The target is an HTH cro/C1-type domain-containing protein from Novosphingobium.

Target sequence: METAPTRYEALQQVAARFPSQQAMADAFGVSQPTIWRWLNQAKQIPPTFALLAESLTGISRHHLRPDIYPPEIPAAPARFCGVDHTGPLVAFNRGAALRDGASV

Starting nanobody, numbered sequentially along the chain: DVQLQESGGGLVQAGGSLRLSCAASGSSISTMISGWWRQAPGKEREFVARIISGGDTALADSVKGRFTISIDSAENTLALQMNRLKPEDTAVYYCFAHRRRLYWGQGTQVTVSS

This is the structural model for those sequences.
Amino acid sequence: METAPTRYEALQQVAARFPSQQAMADAFGVSQPTIWRWLNQAKQIPPTFALLAESLTGISRHHLRPDIYPPEIPAAPARFCGVDHTGPLVAFNRGAALRDGASV
Amino acid sequence: DVQLQESGGGLVQAGGSLRLSCAASGSSISTMISGWWRQAPGKEREFVARIISGGDTALADSVKGRFTISIDSAENTLALQMNRLKPEDTAVYYCFAHRRRLYWGQGTQVTVSS
Repeated sequence: METAPTRYEALQQVAARFPSQQAMADAFGVSQPTIWRWLNQAKQIPPTFALLAESLTGISRHHLRPDIYPPEIPAAPARFCGVDHTGPLVAFNRGAALRDGASV
Repeated sequence: DVQLQESGGGLVQAGGSLRLSCAASGSSISTMISGWWRQAPGKEREFVARIISGGDTALADSVKGRFTISIDSAENTLALQMNRLKPEDTAVYYCFAHRRRLYWGQGTQVTVSS
């Protein structure tokens, strides 16, 4: 079994999914110096971007910010394990994606 | 606001191909980062692929070499070409697009029979 990545390793995996820090900045809607600060100073993604990062790259919010999204070892069945209440339906994007797992 | 509408799902035999489309309205999808996730029954959702403005793509290891993601700017659609399909590819496929907000489609079912 592999061990889970640290928060910093997860952020590095997100960054590796883009051809440059500028491309990552454009995708996240932030400035390139902001991406640089995440990687070099904070060494973790800000909480408000964890779900977006998961949606854009597949890197788990539970690895990016386990302090906010603890691993769901004993989770009750998610309402429906679709995109409705997990990373792709992230809270800071209130748009059309919309429903948590009770959708449908 | 942006709306995304998937199409192209269906039943196909293993080894076959399908092409999914995601029609965007309300914004040009070529200026967004967009892609696909999927979820099989009883499994966690899985990242499939994304394409960014400028055309760079990333695909999950499980689909590399079999799936291709592309944008048709003239039709304002995102496409997922799925070749050499396996029963493990059976899932609901959801498209997404992001620029300021993250938008999702409602999903299209792909069923691959063995």

All structures and outcomes here come from computed models of the complex, not from measurements.

## Variant 1: F96N

F96N ranks far lower than the starting design, which remains the baseline. Phe96, in the binder's CDR3, rests against target Leu56, and with asparagine there the complex cannot be modelled with confidence. A small polar amide is probably a poor substitute for a nonpolar ring beside a leucine.

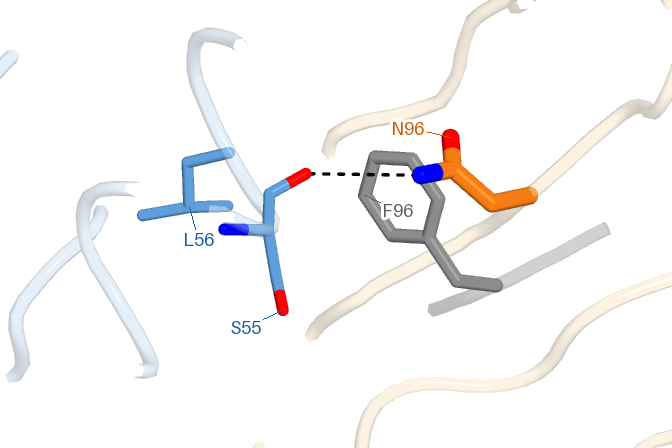
F96N beside target Ser55 and Leu56, with the old side chain in gray, the new one in orange and target residues in blue. These views use one predicted model apiece and draw its polar contacts as dashes; only those that persist from model to model count as bonds in the text.

## Variant 2: R101N

R101N leaves the ranking about the same and is not kept. The binder's Arg101, in CDR3, has no steady partner, and asparagine only grazes target Ser103 in a shifted pose. The positive charge appears to contribute little.

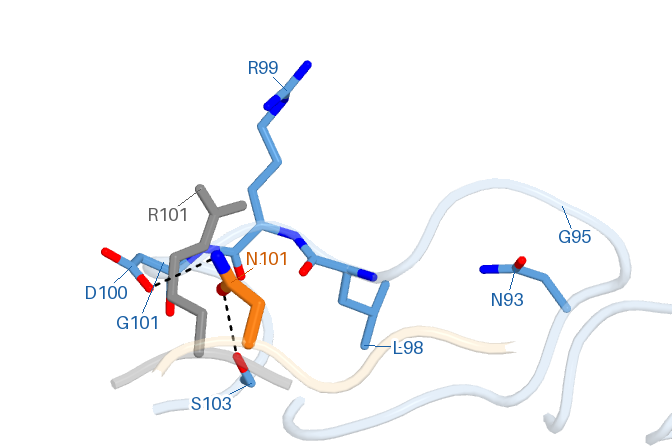
R101N with nearby target residues, including Arg99, Asp100 and Ser103.

## Variant 3: I33K/L102F

Together, I33K/L102F rank far lower. In the baseline, CDR1 Ile33 lies against target Phe18, Ala27 and Leu56, while CDR3 Leu102 brushes target Leu52, Ser55 and Gly95. The variant has no reliable pose. Placing a charged lysine among three nonpolar residues is a plausible cause, but its effect cannot be separated from that of the phenylalanine.

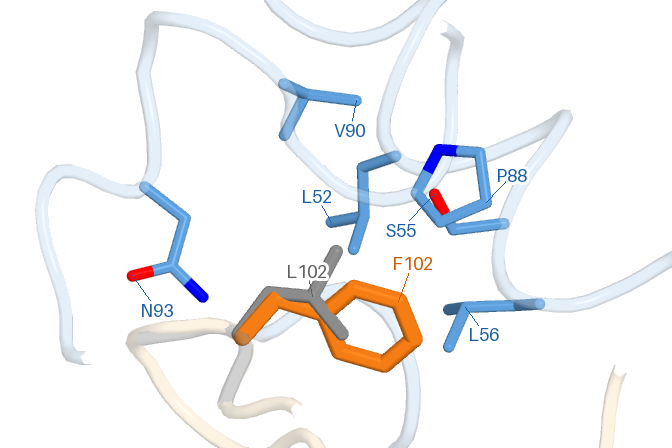
L102F, laid onto the baseline pose, near target Leu52, Ser55 and Leu56.

## Variant 4: T31D/I52L

T31D/I52L ranks higher and becomes the baseline. Binder position 31, in CDR1, makes no steady contact before or after. In CDR2, leucine meets the same target residues as isoleucine, Phe18 and Pro19, while the pose shifts and binder Ile33 loses Phe18. Leucine's different branching may suit these two rings, but the contacts do not explain the gain, and neither mutation can be credited alone.

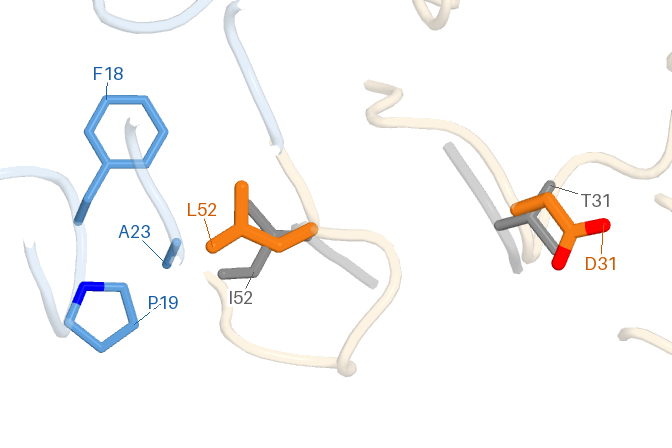
I52L and T31D with target Phe18, Pro19 and Ala23.

## Variant 5: A58L

With A58L added, the design ranks higher, and the baseline now carries T31D/I52L/A58L. The binder's Ala58, in CDR2, has no steady contact, whereas leucine reaches target Arg17 and Thr57. The longer side chain probably covers surface that a methyl group cannot. The gain comes even though, in the adjusted pose, binder His98 loses its hydrogen bond to the backbone of target Ala27.

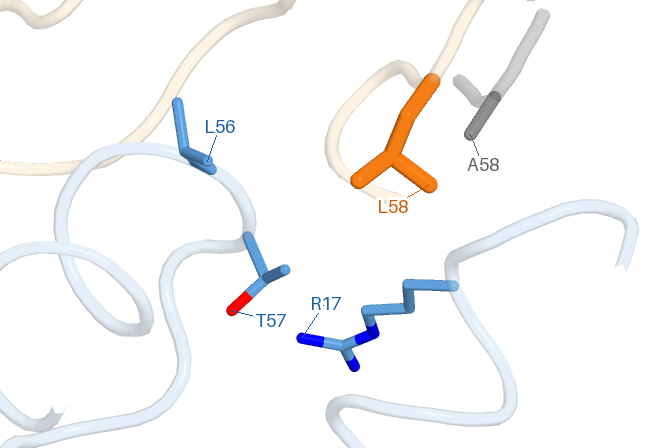
A58L with target Arg17, Leu56 and Thr57.

## Variant 6: L102Y

L102Y ranks far below the baseline. Binder Leu102 now rests on target Ser55. Tyrosine keeps that contact, packs against target Leu52 and hydrogen-bonds to its backbone. As the pose shifts, binder Arg50 gains target Leu56 and binder Trp104 gains target Leu89, but the binder's own Leu52 leaves target Pro19. Accommodating the ring may cost more in CDR2 packing than the new contacts return.

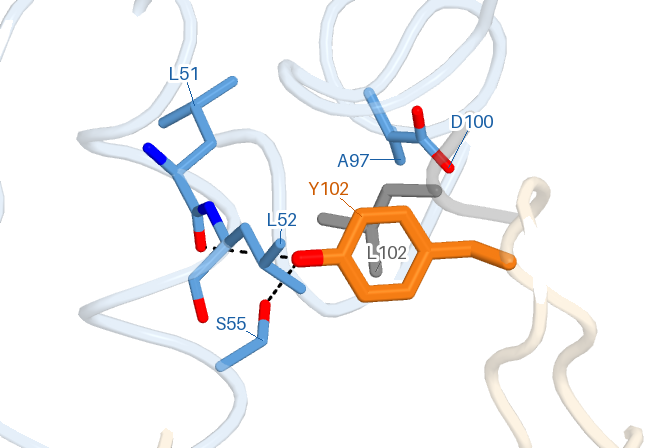
L102Y near target Leu51, Leu52 and Ser55.

## Variant 7: L102T

L102T ranks about level with the baseline and is not adopted. The pose shifts, and leucine's packing against target Ser55 gives way to a glancing contact between threonine and target Leu52. The Ser55 contact from this position therefore seems dispensable.

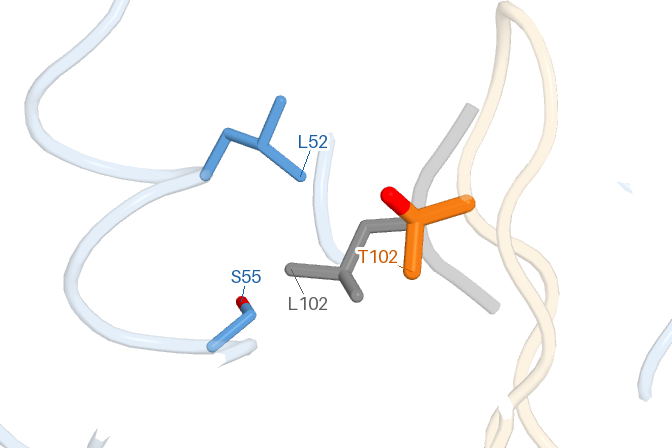
L102T with target Leu52 and Ser55.

## Variant 8: R50L/F96L

The pair R50L/F96L ranks far lower. Binder Arg50, in CDR2, hydrogen-bonds to the backbone of target Arg17, and binder Phe96 covers target Leu56. With both replaced, no dependable pose emerges. A leucine side chain supplies neither the hydrogen bond nor the ring's broad face, so either loss could matter.

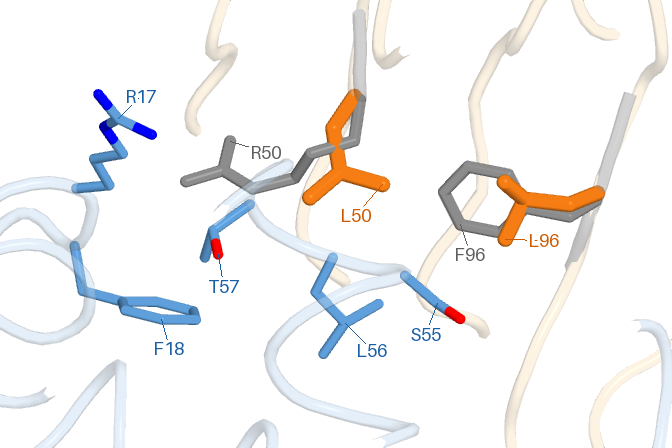
R50L/F96L, laid onto the baseline pose, near target Arg17, Phe18 and Leu56.

## Variant 9: D56Y

D56Y makes little difference to the ranking, so the binder keeps Asp56. Both side chains touch target Pro19 from CDR2, and the shifted pose restores the bond from binder His98 to the backbone of target Ala27. Aromatic rings often pack well on proline, but here no advantage is predicted.

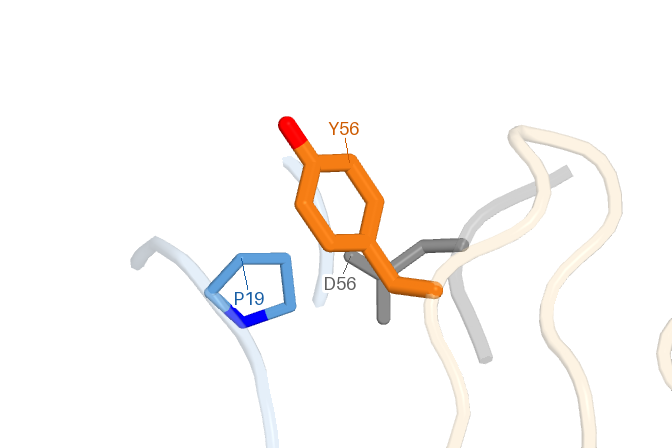
D56Y beside target Pro19.

## Variant 10: R50L

On its own, R50L ranks far lower. It removes the guanidinium group that donates a hydrogen bond to the backbone of target Arg17, and the binder can no longer be placed confidently. That bond may help anchor CDR2. Because this mutation alone causes a large drop, variant 8 says little about F96L.

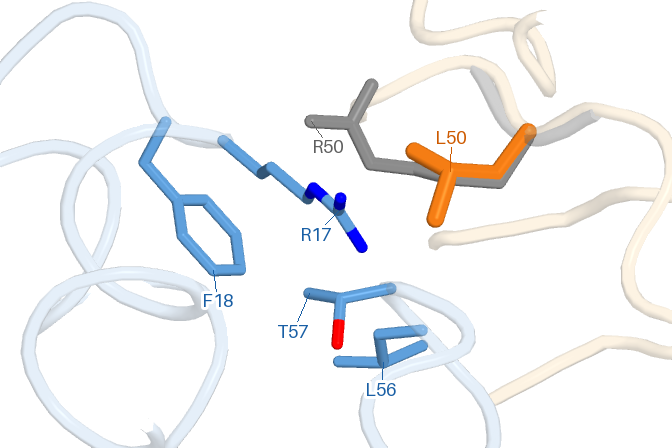
R50L, laid onto the baseline pose, with target Arg17, Phe18, Leu56 and Thr57.

## Variant 11: R50L/L58T

R50L/L58T also ranks far below the baseline. Both original residues engage target Arg17, binder Arg50 by its hydrogen bond and binder Leu58 by packing that extends to target Thr57. The variant's pose is uncertain. Threonine does not compensate for the missing arginine, and its own effect is unknown.

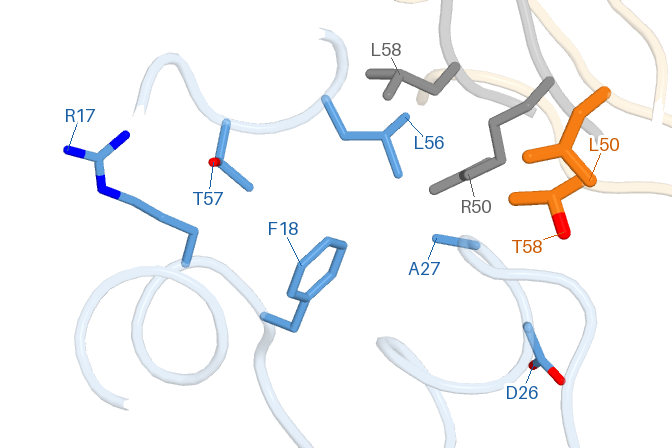
R50L/L58T near target Arg17, Phe18, Leu56 and Thr57.

## Variant 12: L52I/D56W

L52I/D56W ranks lower. Back at binder position 52, isoleucine keeps target Pro19 but loses Phe18, while tryptophan touches Pro19 as aspartate does. The pose shifts, and binder His98 regains its bond to the backbone of target Ala27. Poorer packing by isoleucine would agree with variant 4, although the bulky tryptophan may share responsibility.

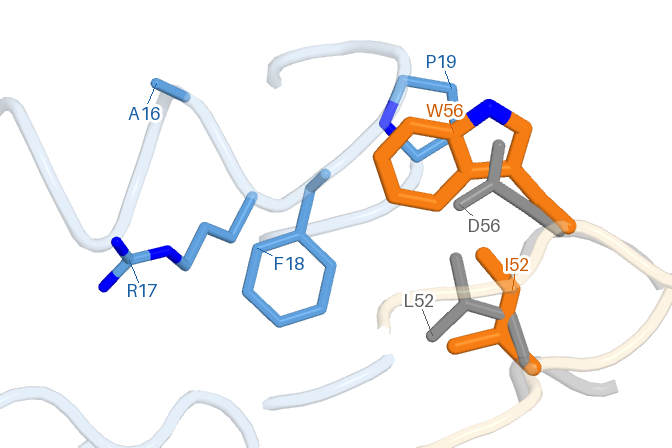
L52I/D56W, with the old binder laid onto the new pose, near target Arg17, Phe18 and Pro19.

## Variant 13: R50L/R101F

With R50L/R101F, the design ranks far lower. Binder Arg101 has no steady contact to lose, whereas Arg50 supplies the bond to the backbone of target Arg17. Again no trustworthy pose results, and R50L is enough to account for that.

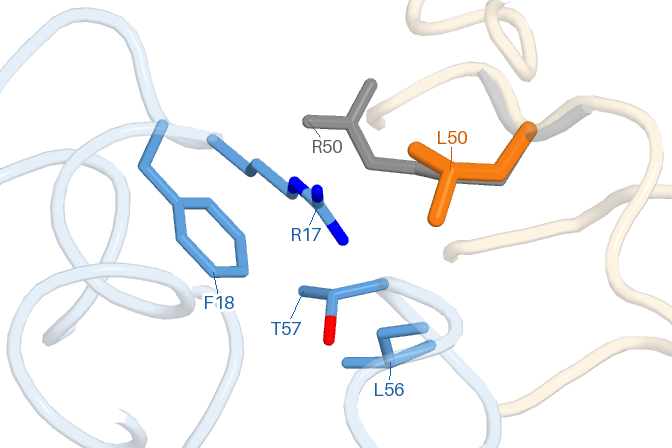
R50L from this variant, laid onto the baseline pose, near target Arg17, Phe18 and Thr57.

## Variant 14: L52K/F96Y

L52K/F96Y ranks far lower. Two nonpolar contacts are altered at once, binder Leu52 on target Phe18 and Pro19, and binder Phe96 on target Leu56, leaving no well-defined complex. Burying either lysine's charge or tyrosine's hydroxyl without a partner could be costly, and this variant cannot distinguish the two.

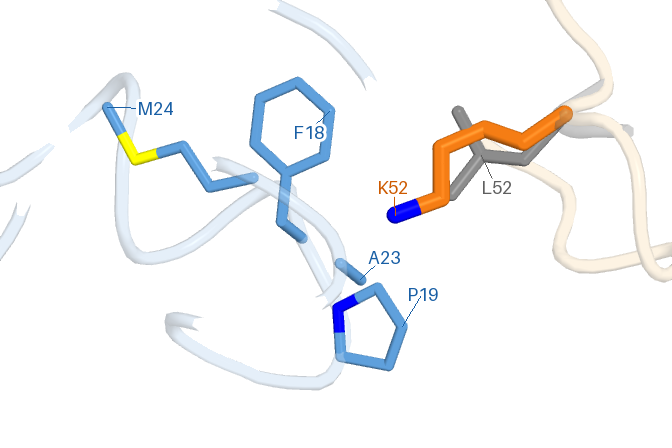
L52K, laid onto the baseline pose, with target Phe18, Pro19, Ala23 and Met24.

## Variant 15: L52I/L102Y

The combination L52I/L102Y ranks far below the baseline. Binder Ile52 holds target Phe18 but not Pro19. Tyrosine trades leucine's contact with target Ser55 for packing on target Leu51 and Leu52, plus a hydrogen bond to the latter's backbone, and binder Arg50 gains target Leu56. Both L102Y variants thus shift the pose and part binder position 52 from Pro19, suggesting that the ring disturbs packing elsewhere.

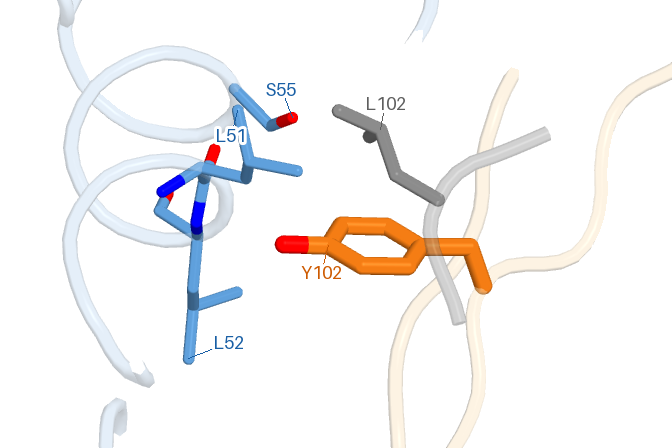
L102Y with target Leu51, Leu52 and Ser55.

## Variant 16: H98F

H98F ranks about the same and is not carried forward. In CDR3, histidine and phenylalanine both lie against target Leu52, despite a shift in pose. The baseline histidine already lacks its hydrogen bond to target Ala27, so a nonpolar ring may serve equally well.

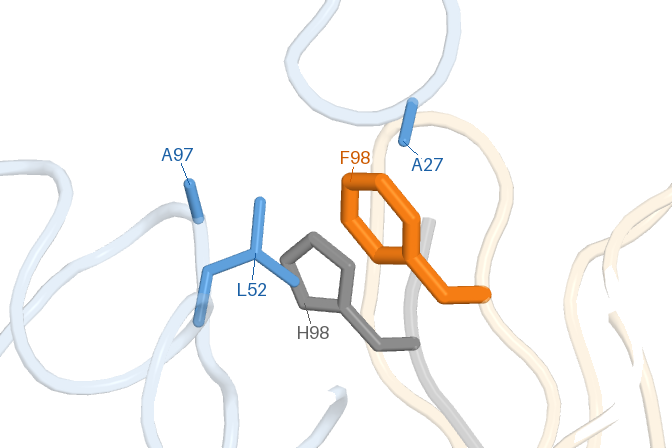
H98F with target Ala27, Leu52 and Ala97.

## Variant 17: L58W/R101F

After L58W/R101F, the ranking is essentially unchanged and the baseline stands. Binder Trp58 keeps target Arg17 but loses Thr57, and binder Phe101, like arginine, finds no steady partner. The shifted pose restores the bond from binder His98 to the backbone of target Ala27, so gains and losses may balance.

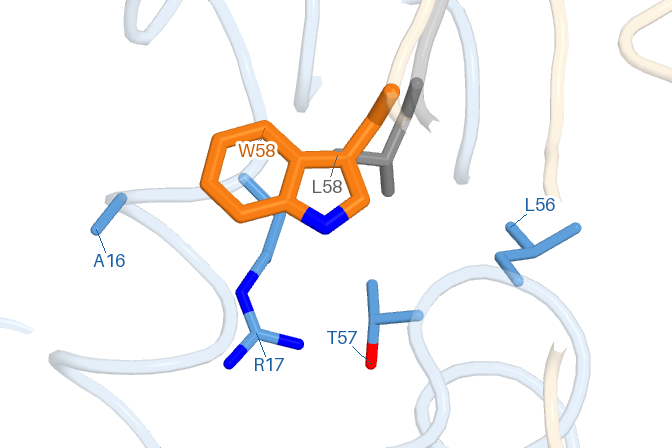
L58W with target Ala16, Arg17, Leu56 and Thr57.

## Variant 18: L58Y

L58Y ranks on a par with the baseline, and leucine stays. Tyrosine packs against target Arg17 and hydrogen-bonds to it, but gives up target Thr57. The pose moves, and binder His98 again bonds to the backbone of target Ala27. Leucine, tryptophan and tyrosine all reach Arg17 where alanine does not, which may be what matters here.

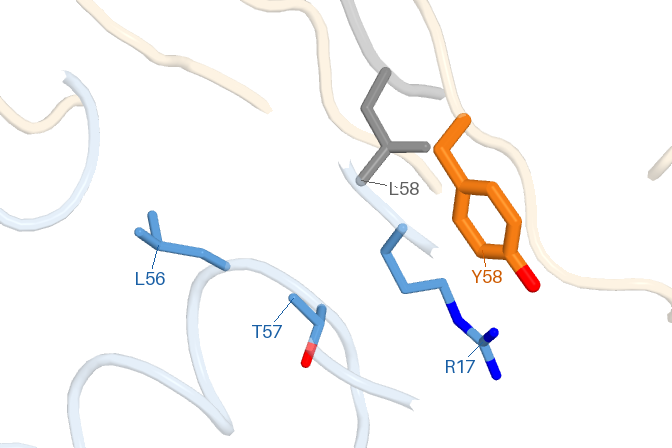
L58Y with target Arg17, Leu56 and Thr57.

## Variant 19: L102Q

L102Q leaves the ranking about where it is and is not kept. In a shifted pose, glutamine replaces leucine's packing on target Ser55 with a hydrogen bond to it. Taken with threonine and tyrosine, this suggests that binder position 102 accepts polarity more readily than aromatic bulk.

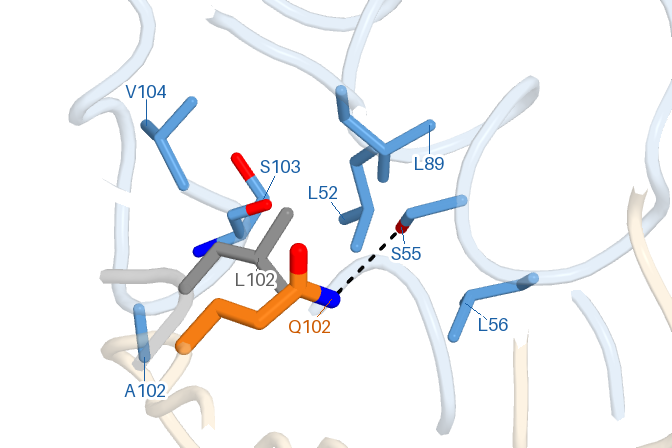
L102Q near target Leu52, Ser55 and Leu56.

## What the predictions favor

The best design carries T31D/I52L/A58L. It ranks far higher than the starting nanobody, and its interface is predicted with confidence.

Final sequence: DVQLQESGGGLVQAGGSLRLSCAASGSSISDMISGWWRQAPGKEREFVARILSGGDTLLADSVKGRFTISIDSAENTLALQMNRLKPEDTAVYYCFAHRRRLYWGQGTQVTVSS

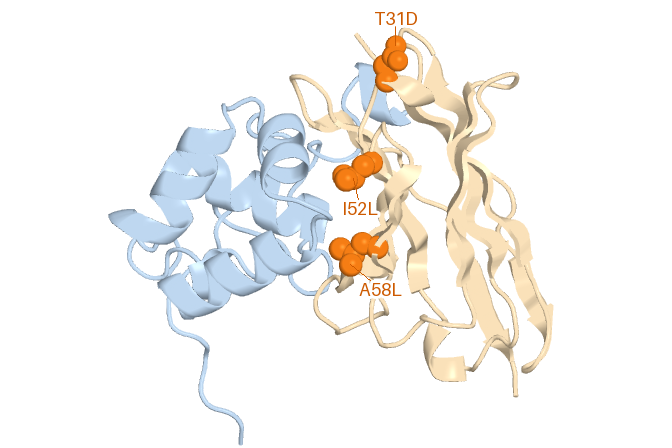
The final complex, with the target in pale blue, the binder in pale orange and the T31D/I52L/A58L side chains as orange spheres.

The predictions favor nonpolar packing around a few polar anchors. The clearest preferences on the binder are Arg50, bonded to the backbone of target Arg17; Phe96, against target Leu56; and a side chain at position 58 large enough to reach Arg17, for which leucine suffices. Binder Leu52 on target Phe18 and Pro19, and binder Ile33 on target Ala27 and Leu56, also seem worth keeping, though the evidence comes only from paired mutations.

The binder's framework contributes contacts that no variant tests. Its Trp37 and Phe47 cover the target from Glu54 to Gly58, with Trp37 hydrogen-bonded to the backbone of Ser55. Binder Arg45 forms a salt bridge with target Glu54 while lying near the like charge of target Arg61.

Binder positions 56, 98 and 101 tolerate tyrosine, phenylalanine and asparagine respectively, without gain, and position 102 accepts leucine, threonine or glutamine. The predictions argue against losing the donor at 50, a small polar residue at 96, tyrosine at 102 and, less certainly, lysine at 33 or 52. They favor preserving the fit around target Arg17, Phe18, Pro19 and Leu56 over adding hydrogen bonds elsewhere.